Side-chain swaps in a minibinder designed against FKBP15-1

The target was the peptidyl-prolyl cis-trans isomerase FKBP15-1 from Arabidopsis thaliana.

Target sequence: KKSGDVTELQIGVKYKPQKCDLQAHKGDKIKVHYRGKLTDGTVFDSSFERGDPIEFELGTGQVIPGWDQGLLGACVGEKRKLKIPSKLGYGDNGSPPKIPGGATLIFDTELVAVNGEPSSEAKSKNEL

Starting binder sequence: QDFSPLSPEEKKELARRYYYVARRLEEGGAKTAGDQLDLATAYVHLVELAGDQEAKRKGRVLIEKLLAEYQTVAIYMLREMEAN

This is the structural model for those sequences.
């Protein structure tokens, strides 16, 4: 057994805005910034370097199950750390070359927008 | 997505809707990752609903591109295409 492996999804809320203007529900089109790493610290992917959050339909199987489950109910602006067992990630086969079979995945996430709407604070700044 | 409860007529109607979605995304160039994921989803559904082999071919190419670019995209989509 590798150190740091988990058997169930773990969701750590690292920052939650004081006012939850918008929450992500199943079927919403959401934009998420993320950094993904293995339990040994190896970063395998990051939207921050590309400068664009990934956009997808939540809860419908466009992304790994750990994301579909772990981002439900997040407020726009919320930062969540997701620790995802392989059964909710890429399973026994992984996703070569970057993700080996059986890997626990660790994602730092930030919910940027729900259905094209950023937080009220960010929206107000953009309009000034 | 489980289409097994649908009648053959309901499957045909739903497939027509996904053909429309795919056509619109293709005509728009599917420029964003979100559009590409939506297009890939439409292709997966067309394979499931109608056995569409051209959607299978196009979907496989698109999903492989998405998996190479984004290590969060569901591998299940590719496995679904390979199973059908």

All structures and binding outcomes described here were predicted by computation, and none was measured.

Candidate 1 carried the swap Q71L and was predicted to perform far worse against the target than the parent sequence, meaning the best design so far. In the parent, binder loop residue Q71 lay against target F44, D45 and K98 and formed a backbone hydrogen bond with D45. With leucine, no reliable binding arrangement emerged. This partly charged patch may suit a polar amide better than a branched hydrocarbon. The swap was discarded.

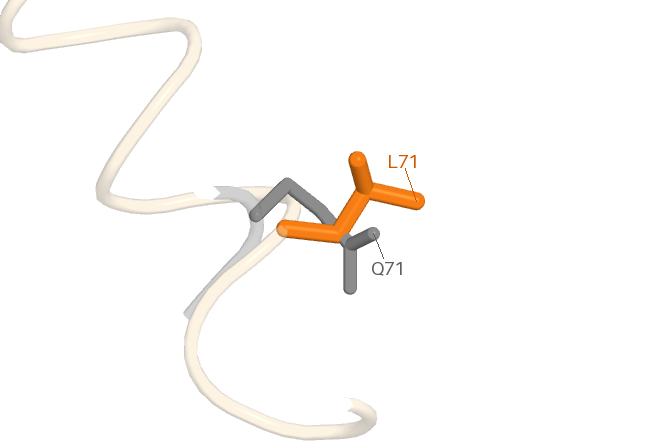
Q71L with the old binder superposed on the new pose; in the close-ups, old side chains are gray, new ones orange and any target residues blue. Each close-up shows one of several predicted models, with close polar atoms joined by dashes; only those that persist from model to model count as bonds in the text.

Candidate 2 combined T72I and A74S in the same loop, and the predicted effect was much weaker binding. Binder T72 had touched target W67 and formed backbone hydrogen bonds with I64 and Y90, while binder A74 had touched target V63 and paired its backbone with that of Q62. The variant could not be placed with confidence, and this result alone could not separate the swaps. The parent sequence was kept.

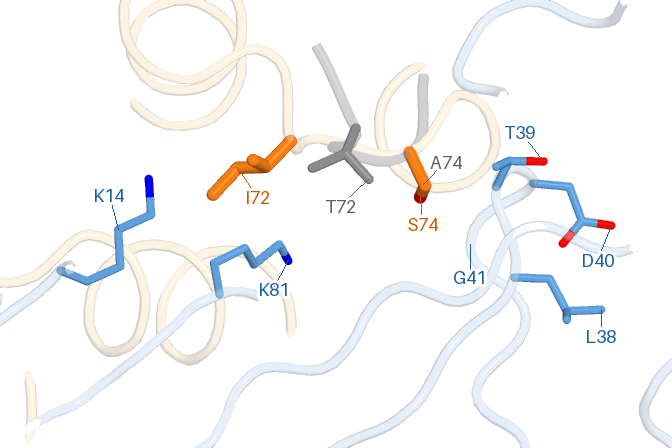
T72I and A74S with the old binder superposed on the new pose, showing target K14, L38, T39, D40, G41 and K81.

With T72M, candidate 3 was predicted to grip the target far less well. Methionine kept threonine's backbone hydrogen bonds and its contact with target W67, and also packed against target Y34, V63 and I64. Elsewhere, binder L67 and Q71 gained contacts, but binder L37 and D38 lost their hydrogen bonds to target Q62. Fitting a long, flexible side chain into this hydrophobic pocket may have disturbed the seating of the binder's second helix. The swap was rejected.

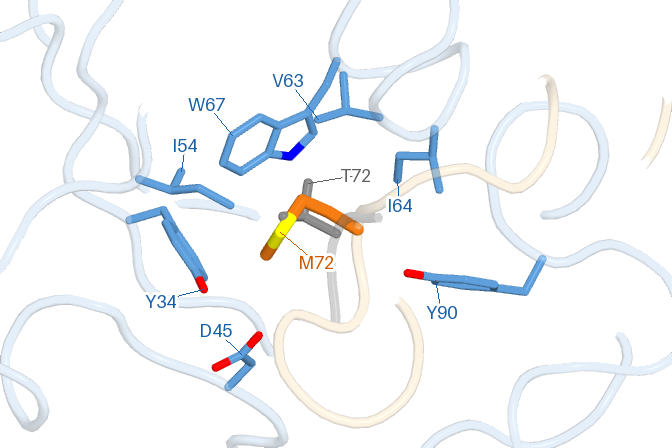
T72M among target Y34, D45, I54, V63, I64, W67 and Y90.

When introduced in candidate 4, Q71P severely impaired predicted binding. No dependable model of the complex remained to compare with glutamine's contacts at target F44, D45 and K98. Proline restricts the backbone and lacks an amide hydrogen, either of which could upset a loop that binds through its main chain. The parent sequence was unchanged.

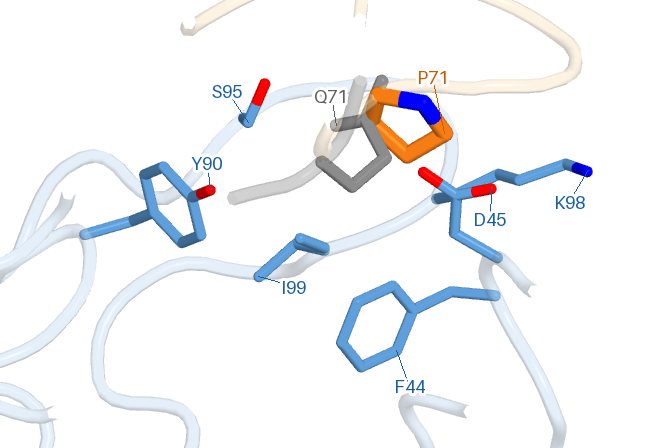
Q71P with target F44, D45, Y90, S95, K98 and I99.

Candidate 5 paired D38L in the second helix with I75Y in the fourth and, all told, was expected to bind much more weakly. Binder D38 had formed a salt bridge with target K29 and a hydrogen bond with Q62, though it also sat near the like charge of target E57. Binder I75 had rested on target Y90. The variant had no well-defined placement, so either the lost polar contacts or the added aromatic bulk could have been responsible. Neither swap was retained.

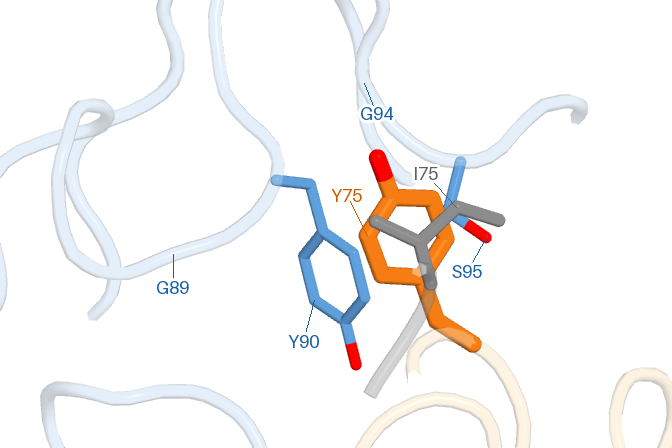
I75Y with target G89, Y90, G94 and S95.

As a result of P5G and Q71P, candidate 6 lost predicted affinity. Binder loop position 5 made no lasting target contact as either residue. P71 touched target D45 but lacked glutamine's backbone hydrogen bond and its packing against target F44 and K98. The binder shifted, picking up hydrogen bonds to target T60 and R50 while its L37 left target Q62. The contacts did not explain why the loss was milder than with Q71P alone. Both swaps were dropped.

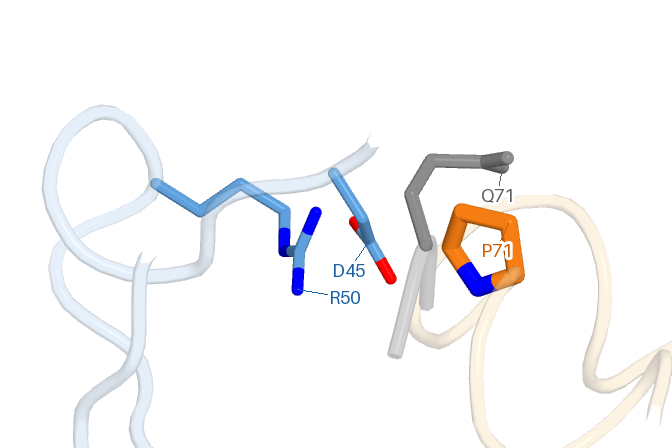
Q71P with the old binder superposed on the new pose, showing target D45 and R50.

Candidate 7, the M77L form, performed worse than the parent sequence in the predictions. This fourth-helix position leaned on target Q62 before and after the swap, but the binder loop rearranged: T72 gained contacts with target F44 and D45 and lost its backbone pairing with target I64. Leucine's branched shape may have altered how the helix sat and so displaced the loop. Methionine was kept.

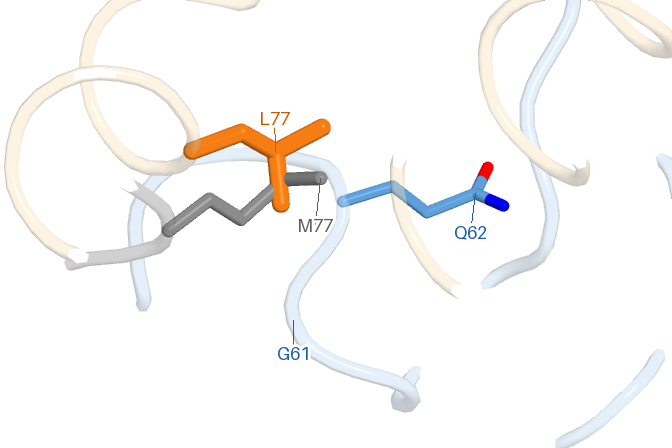
M77L beside target G61 and Q62.

Candidate 8 carried G34H and Y70M, whose computed effect was much weaker binding. Binder G34, in the second helix, had only grazed target K29 and E55, whereas binder loop residue Y70 had lain against target R50 and I54. No convincing complex was found for the variant. Histidine may have crowded the interface, or methionine may have been a poor substitute for a flat ring against arginine. Neither was carried forward.

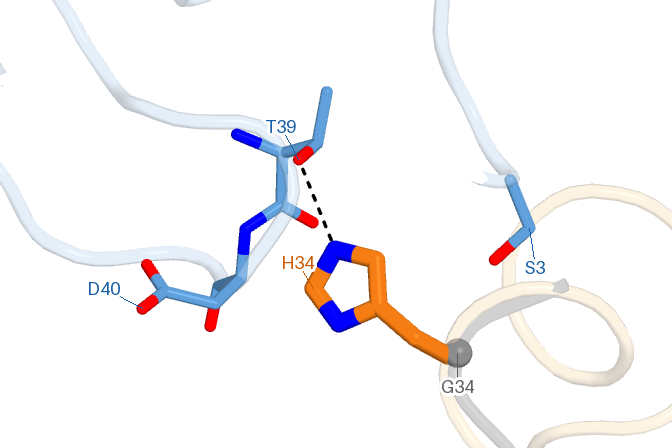
G34H with the old binder superposed on the new pose, showing target S3, T39 and D40.

With G34S and V73M, candidate 9 was modelled as gripping the target less well. Binder S34 now packed against target E55. In the binder loop, M73 kept valine's backbone hydrogen bond to target Y90 and extended to target I54, V63 and W67. The binder moved, and its L37 lost hold of target Q62. M73 may have competed with its neighbour T72 for the pocket, although serine could also have contributed. The pair was rejected.

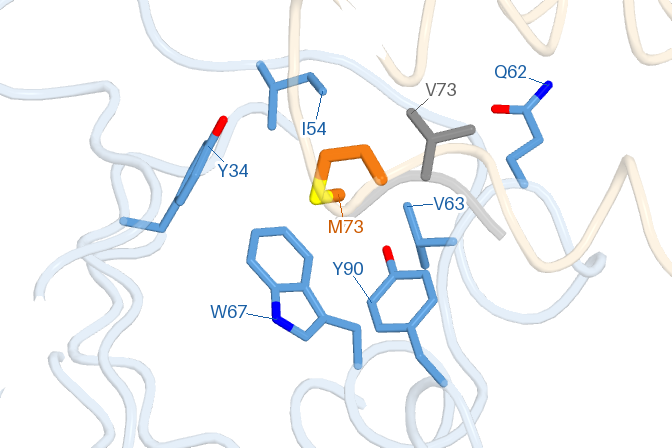
V73M among target Y34, I54, Q62, V63, W67 and Y90.

Introduced alone in candidate 10, T72I improved predicted binding. Isoleucine preserved the backbone hydrogen bonds with target I64 and Y90 and extended threonine's packing from target W67 to Y34, I54 and F107. It branches at the beta carbon as threonine does, so it probably filled the largely aromatic pocket while maintaining the loop's shape, which methionine may not have done. The backbone hydrogen bond between binder L37 and target Q62 was lost here too, so that loss alone was unlikely to explain candidate 3. The result also implicated A74S in the decline of candidate 2. Candidate 10 became the parent sequence.

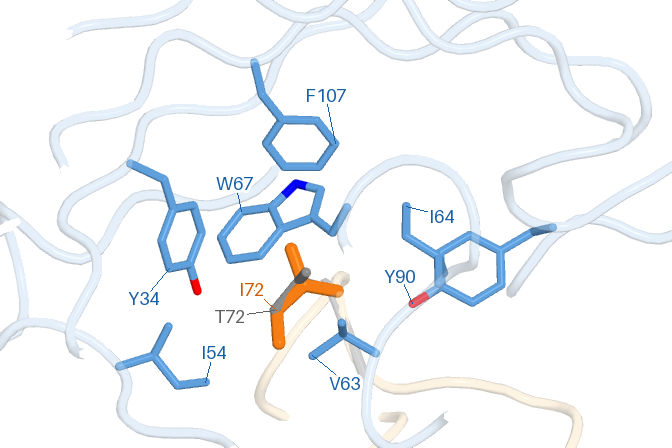
T72I among target Y34, I54, V63, I64, W67, Y90 and F107.

Candidate 11 added L67Y and Q71W and, on balance, probably bound more weakly in the predictions. Binder position 67, in the third helix, only brushed target Y90 as either residue. W71 kept glutamine's contacts with target F44, D45, K98 and I99 and added S95, P96 and P97, while binder L37 moved from target F56 to I54. The large ring may have won its extra surface at the expense of fit elsewhere, but its effect was not isolated. Neither swap was adopted.

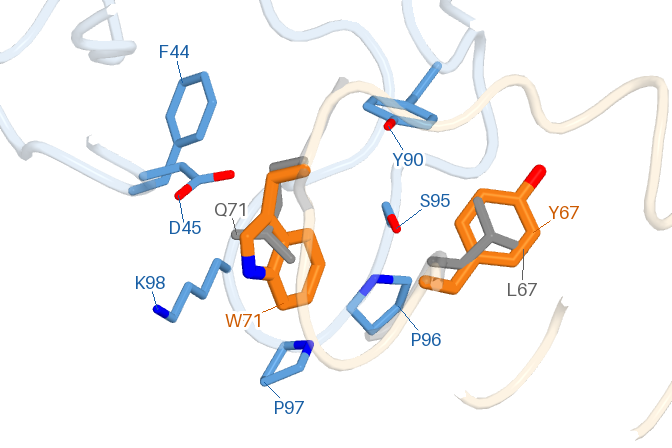
Q71W and L67Y with target F44, D45, Y90, S95, P96, P97 and K98.

Through A74S and I75T, candidate 12 gained predicted affinity. Like alanine, binder S74 touched target V63 and paired with the backbone of target Q62, and like isoleucine, binder T75 rested on target Y90. Binder L37 recovered its backbone hydrogen bond with target Q62. This sequence differed from candidate 2 only by I75T, so serine appeared harmful next to isoleucine but acceptable next to threonine. A smaller, more polar neighbour may have let the loop settle, although the contacts did not reveal how. Both swaps joined T72I in the parent sequence.

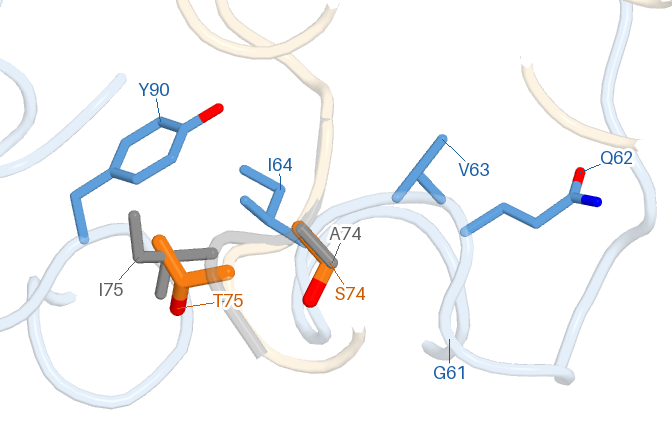
A74S and I75T with target G61, Q62, V63, I64 and Y90.

Candidate 13, bearing E64K in the third helix and M81L in the fourth, was predicted to perform slightly better than the parent sequence. Neither binder position touched the target consistently before or after, so the contacts offered no explanation. An indirect effect on charge distribution or helix packing was possible. Both swaps were carried forward.

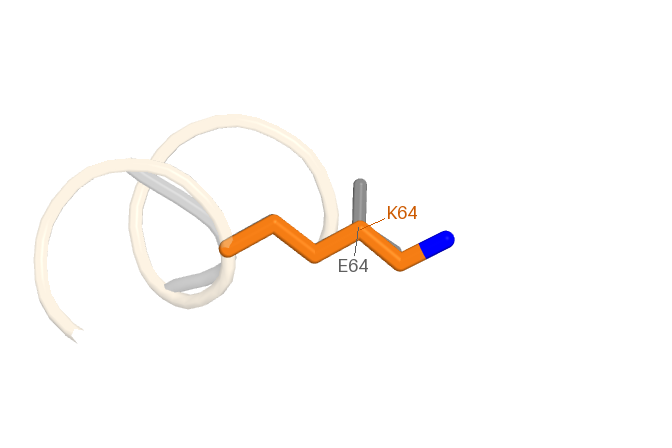
E64K, with no target residue near enough to be drawn.

In candidate 14, D38A left predicted binding about the same. Alanine gave up the salt bridge with target K29 and the hydrogen bond with target Q62, which it now only skimmed. Binder L37 also lost its hydrogen bond to that glutamine, and binder T75 its contact with target Y90. The aspartate's interactions may have done little more than repay the cost of removing water from its charge. The parent sequence was retained.

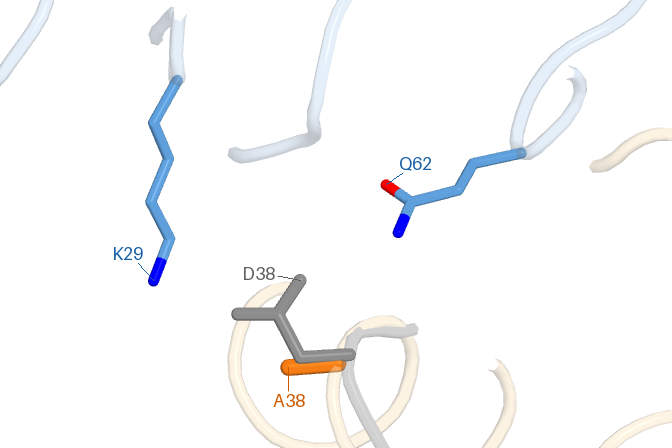
D38A with target K29 and Q62.

With Y70D, candidate 15 was expected to hold the target far more weakly. Tyrosine had covered target R50 and I54, and the aspartate variant could not be positioned reliably. Although a carboxylate could in principle pair with the arginine, this patch appeared to need the broad surface of a ring, a reading also consistent with candidate 8. The swap was discarded.

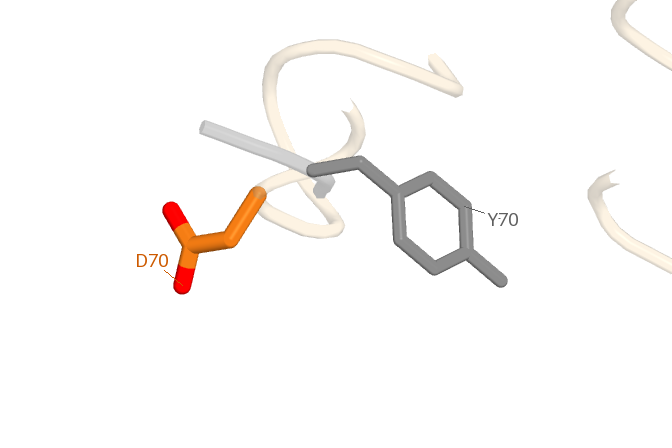
Y70D with the old binder superposed on the new pose.

The best design overall was candidate 13, which carried E64K, T72I, A74S, I75T and M81L. Its interface was modelled with confidence, and it was predicted to bind far better than the starting design.

Final binder sequence: QDFSPLSPEEKKELARRYYYVARRLEEGGAKTAGDQLDLATAYVHLVELAGDQEAKRKGRVLIKKLLAEYQIVSTYMLRELEAN

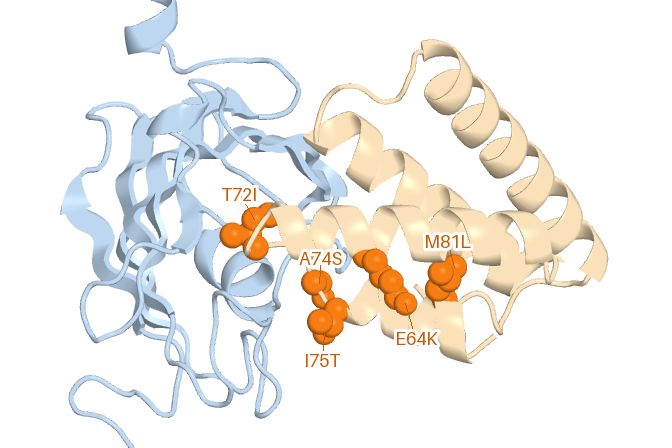
The whole final complex, with the target pale blue, the binder pale orange and side chains that differ from the start as orange spheres.

Taken together, the predictions favored an interface carried by binder positions 70 to 75, with backbone hydrogen bonds to target D45, Q62, I64 and Y90. They favored tyrosine at 70 against target R50 and I54, glutamine at 71 beside target F44, D45 and K98, and a compact, branched isoleucine at 72 in the pocket formed by target Y34, W67 and F107. The best loop kept valine at 73 and had serine at 74 in combination with threonine at 75. Binder L37, T41 and M77 supported it around target Q62, whereas the salt bridge from binder D38 appeared dispensable.

The predictions disfavored aspartate at binder position 70, leucine or proline at 71, methionine at 72, serine at 74 next to I75, and leucine at 77. Larger residues at 34, 73 and 75, and probably tryptophan at 71, also fared poorly, though each was tested only alongside another swap. Additional contacts did not by themselves improve predicted binding, which seemed to depend on filling the pocket while keeping the loop backbone and its supporting helices in place.